# A nanobody against a helix-hairpin-helix protein

The target is the helix-hairpin-helix DNA-binding motif class 1 domain-containing protein from Polyangiaceae.

Target sequence: MLDGGIADAEVPATAVLPDGRVVLNLASAEDLRRLPGIGPTKAAGILALRMKLKRFRKIEDLRRVKGIGRRSLERLRPLCVVDPP

Starting nanobody, numbered sequentially along the chain: DVQLVESGGGLVQPGGSLRLSCAASESISSKYDLAWYRQGPGEQRELVAVIVPGDITVYADSVKGRFTISRDNAKNMVYLLMSNLRPEDTAVYYCNRNSSRPWGQGTQVTVSS

Co-folded model of the target and the binder:
Amino acid sequence: MLDGGIADAEVPATAVLPDGRVVLNLASAEDLRRLPGIGPTKAAGILALRMKLKRFRKIEDLRRVKGIGRRSLERLRPLCVVDPP
Amino acid sequence: DVQLVESGGGLVQPGGSLRLSCAASESISSKYDLAWYRQGPGEQRELVAVIVPGDITVYADSVKGRFTISRDNAKNMVYLLMSNLRPEDTAVYYCNRNSSRPWGQGTQVTVSS
Repeated sequence: MLDGGIADAEVPATAVLPDGRVVLNLASAEDLRRLPGIGPTKAAGILALRMKLKRFRKIEDLRRVKGIGRRSLERLRPLCVVDPP
Repeated sequence: DVQLVESGGGLVQPGGSLRLSCAASESISSKYDLAWYRQGPGEQRELVAVIVPGDITVYADSVKGRFTISRDNAKNMVYLLMSNLRPEDTAVYYCNRNSSRPWGQGTQVTVSS
């Protein structure tokens, strides 16, 4: 029920939480590029992976993106959530 | 705020082609990511294609190889060239920066058998 199943002209859910964390399953490429180490290429890679998987299930899925390894993931972990809380 | 207006939809036969246009009210050069979304009857809106700075493009698997997103920075335009259209491509198509911004009216694409 957190997805876009309510298609009326309601205000869309925000991809950035009040505390500044980015919601990975809602984020645009622009939102993703706000994260440290995430430029246009990595943002596109994250979106491509998300579209392929239909949705991220865990933050560790990000390691499948070229250029996001263990160290990058640990820096991103406190800055992201997979889905809105 | 940039305003985005979709156009170019219509009725086409399966296997046909259409080019959708998205006109922006201001420069969209290297500053913005732009995307095409679509919503079919009774379906959730889905991301179809994205173009980011450096002309990097991303496509949904369902349209890869058939759709091409591009932009013309001099004209503040983004395009979606759709070829080999199928009935399941029938939807209202929207252009937007991200899903958190208000949606425009969109442009209807109908692929009739």

Every structure and outcome here is a prediction, and nothing has been measured.

## CDR3 and CDR1 at the interface

When S to D at position 100 is introduced, the predicted complex with the target is about as tight as before. In the binder's CDR3, S100 hydrogen-bonds to the backbone of target A13, whereas aspartate only grazes target P12, A13 and T14. That bond appears dispensable. The starting sequence remains the working design, on which each round builds until something improves on it.

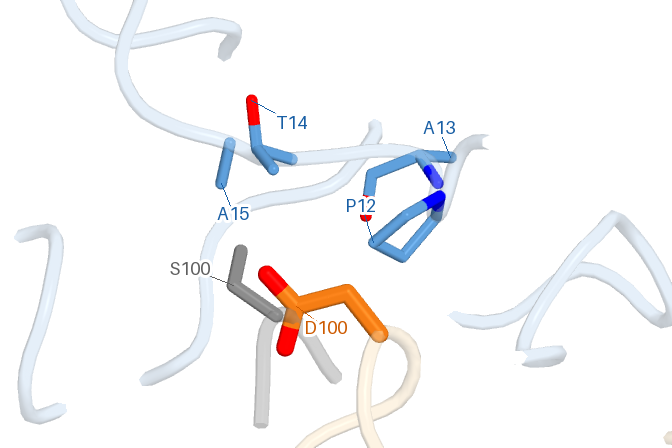
S to D at position 100, with the old side chain gray, the new one orange and target P12, A13, T14 and A15 blue. Only one of the repeated predictions is pictured each time, with dashes for its possible hydrogen bonds; the text goes by what most predictions agree on, which may be fewer bonds.

As a result of D to K at position 33, predicted affinity decreases sharply. Binder D33, in CDR1, rests against target A29, and with lysine there the nanobody cannot be placed reliably. A longer, positive side chain may be unwelcome so close to target R33.

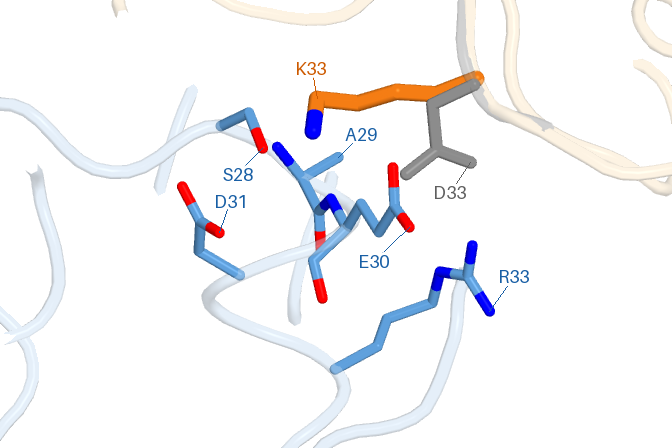
D to K at position 33, laid onto the earlier design's pose, with target A29, E30 and R33.

There is reason to expect that R to S at position 97 makes binding neither stronger nor weaker. This CDR3 arginine forms a salt bridge with target E30, while serine merely brushes target S28. Salt bridges often yield little net gain, because both charges must give up some water, and that may apply here. R97 stays.

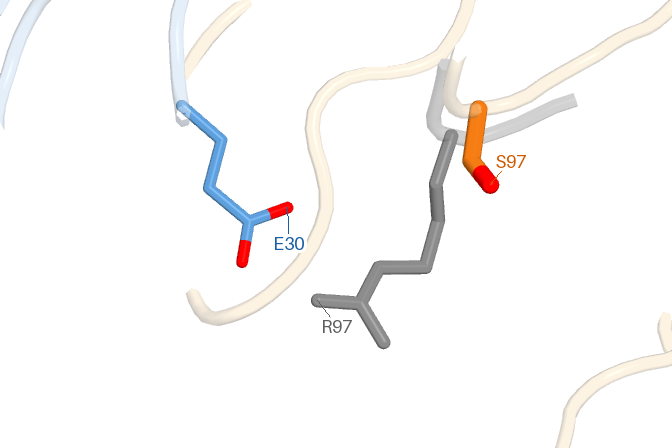
R to S at position 97, with target E30.

Combining D to M at position 33, I to L at position 56 and R to Y at position 97 seems to diminish predicted affinity greatly. The original residues touch target A29, the P40 and T41 pair, and E30, respectively. The variant has no dependable placement, and the loss cannot be assigned to any one substitution.

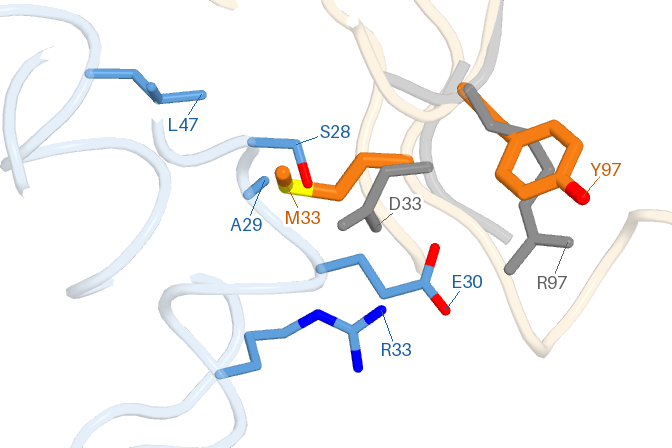
D to M at position 33 and R to Y at position 97, laid onto the earlier design's pose, with target A29, E30 and R33.

R to Y at position 97 alone: a worse binder, by prediction. The salt bridge to target E30 goes, and tyrosine finds no lasting partner. Since serine loses the same bridge harmlessly, the bulky ring is the likelier problem, although the contacts do not show how.

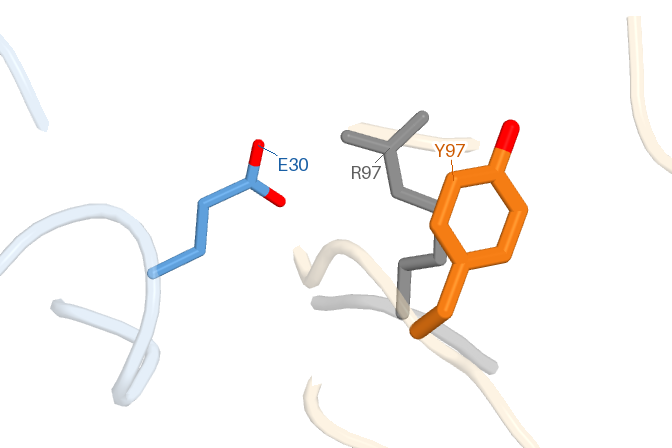
R to Y at position 97, with target E30.

## CDR2 and CDR3 against the target's helices

It would seem that V to I at position 50, V to T at position 52 and S to V at position 100 together leave predicted affinity lower. In CDR2, I50 keeps valine's contact with target L47 and adds target M51, while T52 still meets target A29. V100 trades the hydrogen bond to target A13 for a faint touch, and the nanobody shifts. Any of these changes could be responsible.

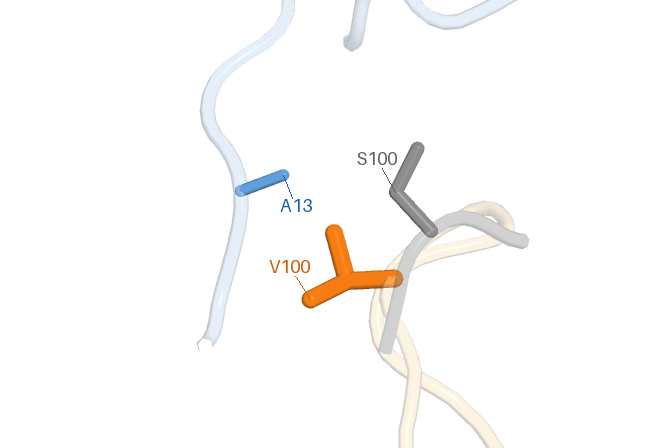
S to V at position 100 near target A13, with the old binder laid onto the new pose.

When V to M at position 58 is introduced, the modelled complex is much weaker. Binder V58, in CDR2, nestles against A44, A48 and M51 along one face of a target helix. Methionine leaves no trustworthy binding arrangement. The small alanines probably allow a close approach that a longer side chain obstructs.

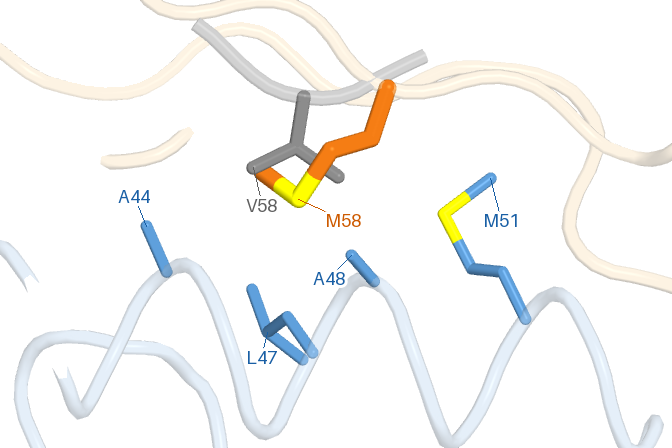
V to M at position 58, with target A44, L47, A48 and M51.

As a result of N to E at position 98, predicted affinity increases. This CDR3 asparagine hardly reaches target S28, but glutamate lies against target S28 and A29 and hydrogen-bonds to the A29 backbone. A29 begins a helix, where free backbone NH groups tend to welcome a negative charge, which may explain the gain. The nanobody also shifts, bringing its framework L47 and its V58 onto target L47. E98 enters the working design.

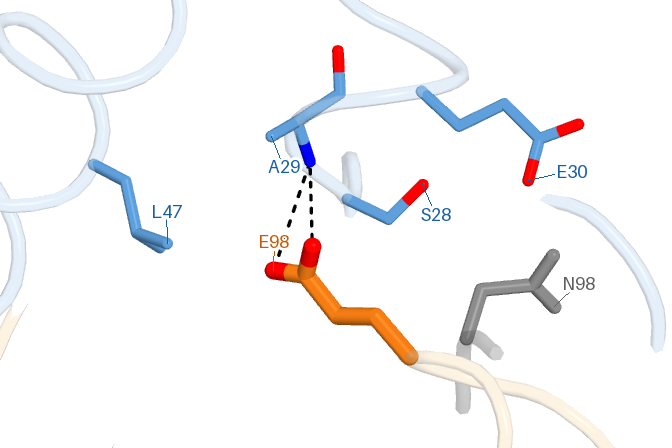
N to E at position 98, with target S28, A29, E30 and L47.

There is reason to expect that V to S at position 50 makes binding far weaker. Valine presses against target L47, whereas the serine variant finds no convincing position on the target. A hydroxyl is probably a poor partner for leucine, which offers no hydrogen bond to replace those with water.

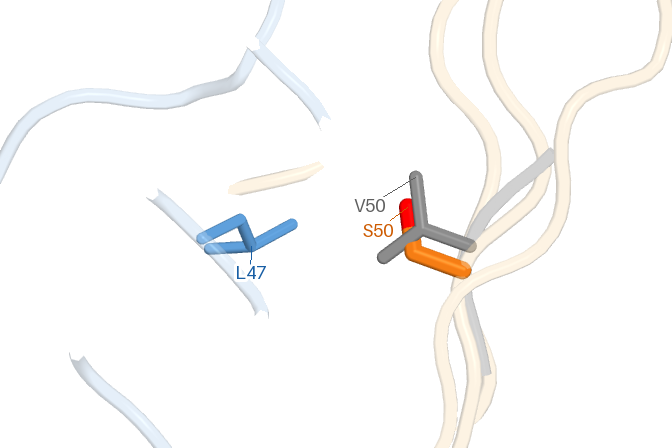
V to S at position 50, with target L47.

R to Y at position 101 seems to leave predicted affinity intact. This CDR3 arginine makes a salt bridge and a backbone hydrogen bond with target E10, and leans on target P12. Tyrosine holds none of these, and binder D33 also loses its packing against target A29. Such contacts evidently look more important than they are. The substitution is not adopted.

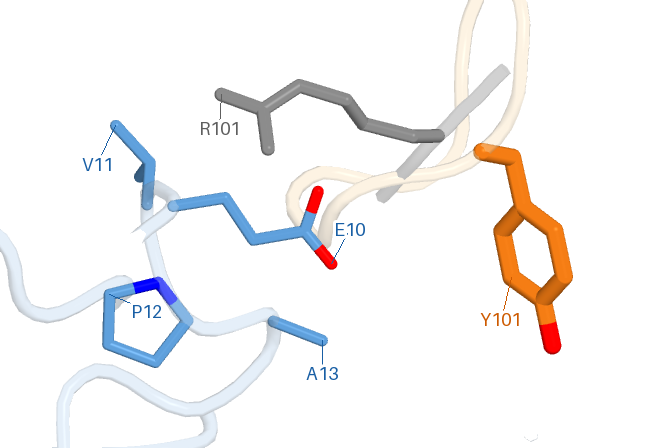
R to Y at position 101, with target E10, V11, P12 and A13.

## Around target R33, P40 and L47

V to A at position 52, P to N at position 53 and I to P at position 56: a much worse predicted binder. In the working design, V52 lightly touches target A29, R33 and P40, P53 meets target R33, and I56 covers target P40 and T41. The variant cannot be positioned with confidence. Lost nonpolar surface or a distorted CDR2 backbone could be the cause, but the three effects cannot be separated.

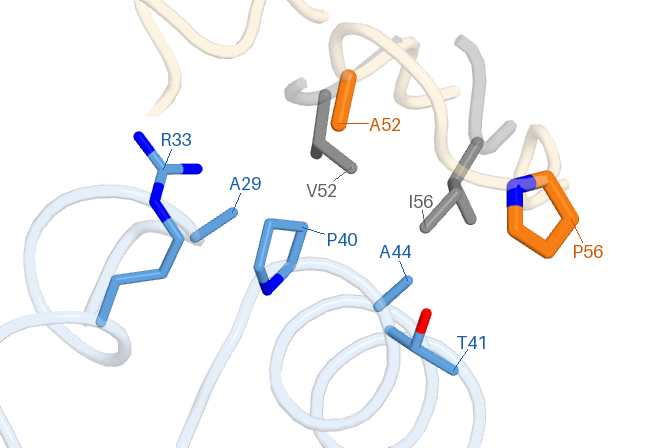
I to P at position 56 and V to A at position 52, with target A29, R33, P40, T41 and A44.

It would seem that Y to W at position 32, P to V at position 53 and R to G at position 101 leave computed affinity higher. In CDR1, Y32 skims target E30, while W32 has no stable contact. V53 keeps proline's contact with target R33, and G101 gives up target E10 and P12. Elsewhere, binder V52 settles onto target A29 and P40 and binder I56 gains target A44, while binder D33 loses packing against target A29 and E30. Better seating of CDR2 is a plausible explanation, though no single substitution can claim it. All three join the working design.

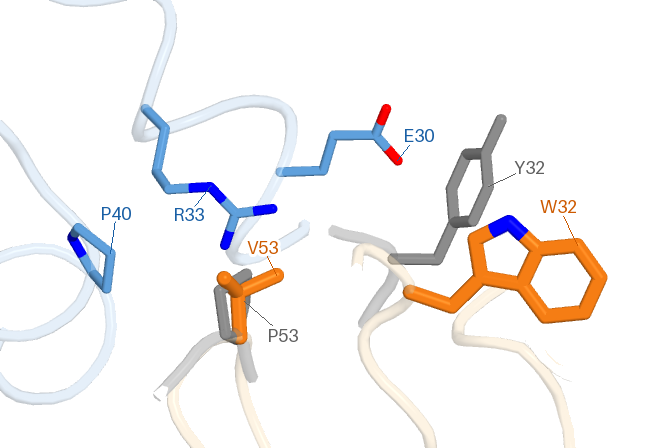
P to V at position 53 and Y to W at position 32, with target E30, R33 and P40.

When V to F at position 50 is introduced, the predicted complex is far weaker. Phenylalanine reaches target A44 and M51 as well as valine's partner, L47. However, binder L47 loses target L47, and binder V52 loses target P40. The ring probably props the surfaces apart, gaining contacts at its neighbours' expense.

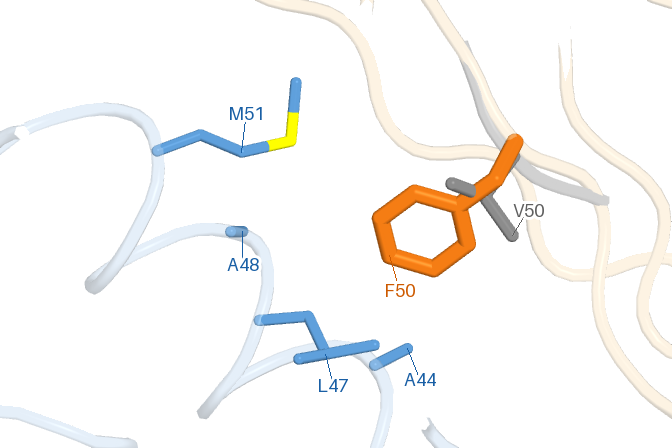
V to F at position 50, with target A44, L47, A48 and M51.

As a result of V to Y at position 52, modelled affinity falls steeply. Valine sits against target A29 and P40, while tyrosine keeps A29 and reaches target A44 and L47. Binder L47 and V50 both lose target L47, and binder D33 loses a hydrogen bond to the target E30 backbone. Again, a large ring appears to crowd out its neighbours.

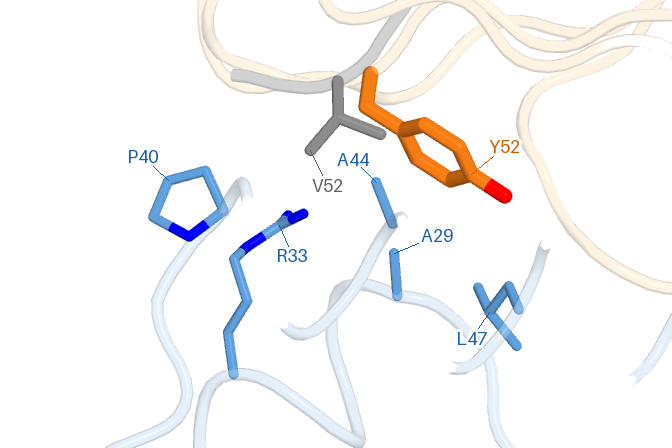
V to Y at position 52, with target A29, R33, P40, A44 and L47.

There is reason to expect that I to T at position 56 makes binding weaker. Isoleucine spans target P40, T41 and A44 at the start of a helix, and threonine retains only A44. The smaller, more polar side chain seems unable to cover this patch.

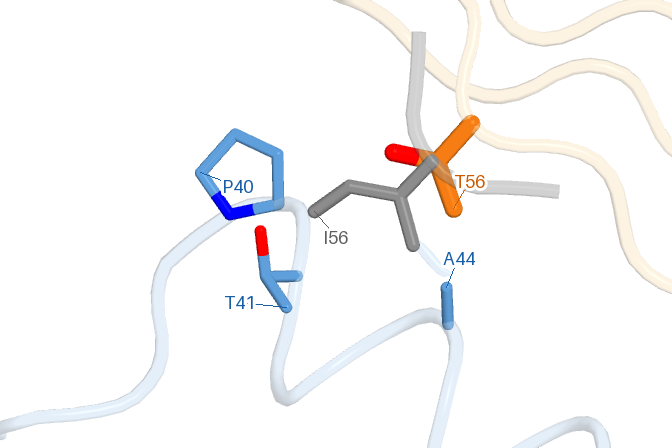
I to T at position 56, with target P40, T41 and A44.

Combining V to L at position 53, I to E at position 56 and E to S at position 98 seems to diminish predicted affinity severely. Binder position 53 moves from target R33 to P40. E56 hydrogen-bonds to target T41 and keeps A44 but gives up P40, while S98 loses the bond to target A29 and scarcely touches S28. Neighbouring contacts rearrange as well. The new hydrogen bond does not offset the combined damage, whichever substitution contributes most.

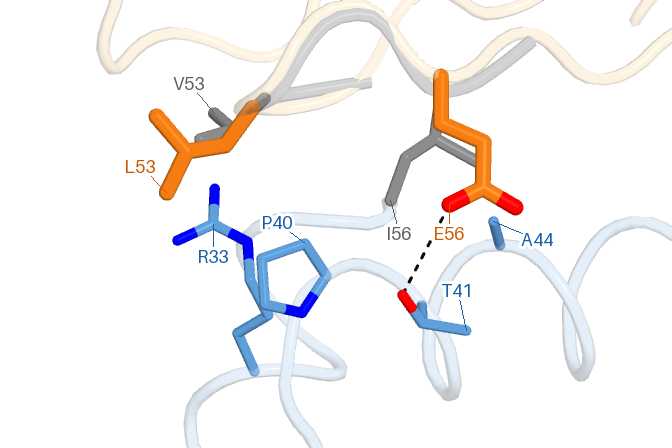
I to E at position 56 and V to L at position 53, with target R33, P40, T41 and A44.

## The CDR3 serines and the start of CDR2

S to G at position 100: a better binder, by prediction. In this design neither residue holds a contact with the target, and the change costs binder L47 its contact with target L47 and binder V52 its contact with target A29. The contacts therefore do not explain the gain, though glycine may let CDR3 adopt a more comfortable backbone shape. G100 is carried forward.

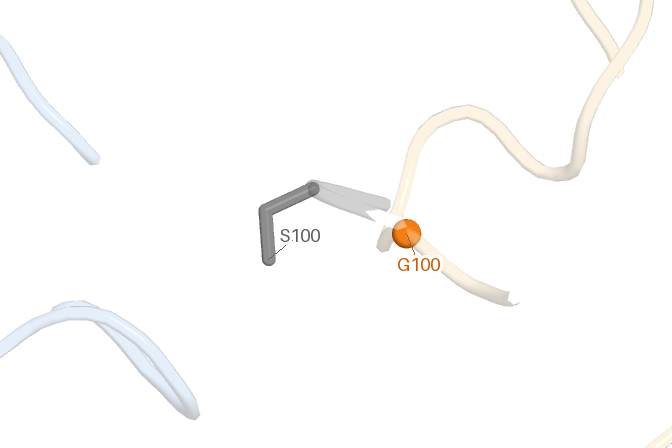
S to G at position 100, with the old binder laid onto the new pose and no target residue close enough to draw.

It would seem that V to A at position 50 leaves predicted affinity about where it was. Alanine only just reaches target L47, but binder L47 regains that contact, perhaps compensating, while binder V52 loses target P40. The contrast with serine suggests that polarity costs more here than small size, although serine is tested in an earlier design. V50 stays.

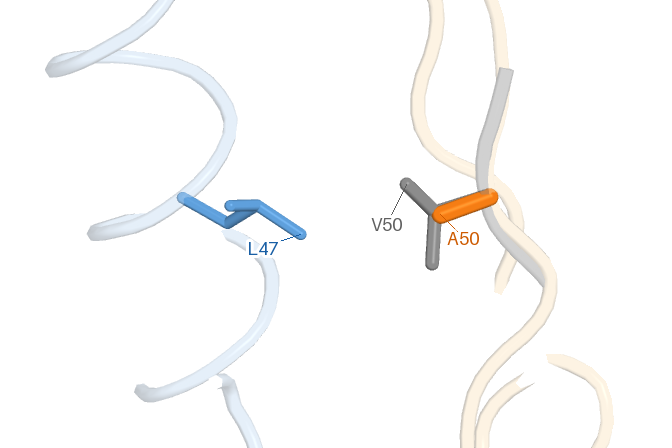
V to A at position 50, with target L47.

When S to Q at position 99 is introduced, the modelled complex is essentially no different in strength. Both side chains only graze target S28 and E30, so the extra length finds no new partner, and the working design keeps S99.

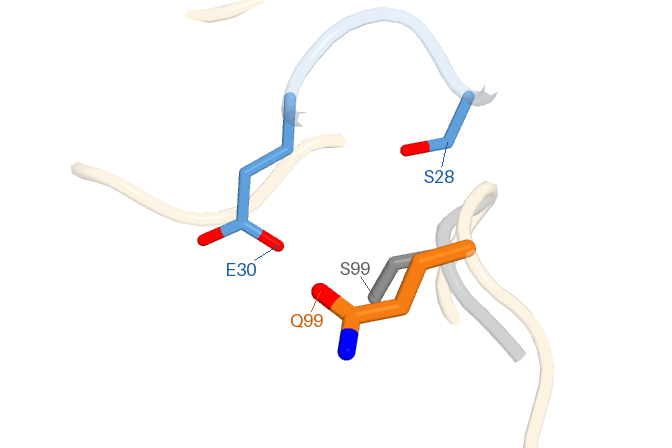
S to Q at position 99, with target S28 and E30.

## The whole interface

The best design carries Y to W at position 32, P to V at position 53, N to E at position 98, S to G at position 100 and R to G at position 101. It is predicted to bind far better than the starting nanobody, and its interface is modelled with confidence.

Final sequence: DVQLVESGGGLVQPGGSLRLSCAASESISSKWDLAWYRQGPGEQRELVAVIVVGDITVYADSVKGRFTISRDNAKNMVYLLMSNLRPEDTAVYYCNRESGGPWGQGTQVTVSS

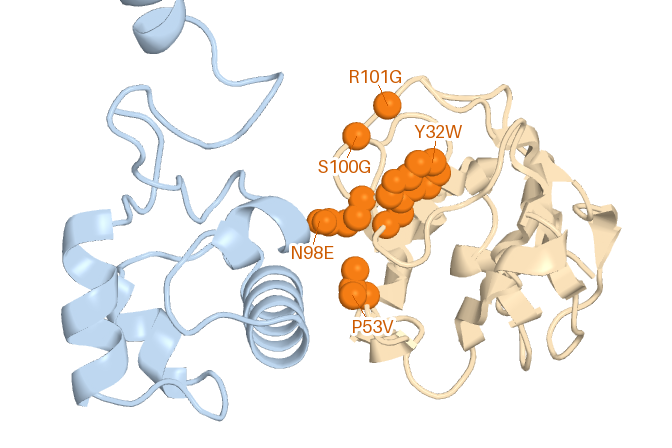
The final complex, with the target pale blue, the binder pale orange and the side chains that differ from the start as orange spheres.

The predictions favor a compact, nonpolar CDR2 surface against the target's helices. Binder V50 meets target L47, V52 meets target P40, and V53 meets target R33 and P40. Binder I56 covers target P40, T41 and A44, V58 lies on target A44 and A48, and framework L47 extends the patch to target M51. Aromatic rings at 50 or 52, methionine at 58, serine at 50 and threonine at 56 are all disfavored.

Beside this patch, the predictions favor two acidic binder residues. E98 hydrogen-bonds to the target A29 backbone and lies against target S28 and L47, while D33 bonds to the target E30 backbone and forms a salt bridge with target R33. Lysine at 33 and tyrosine at 97 are best avoided. The salt bridges from binder positions 97 and 101 appear optional, and glycine is preferred to serine at 100 even without a steady contact of its own.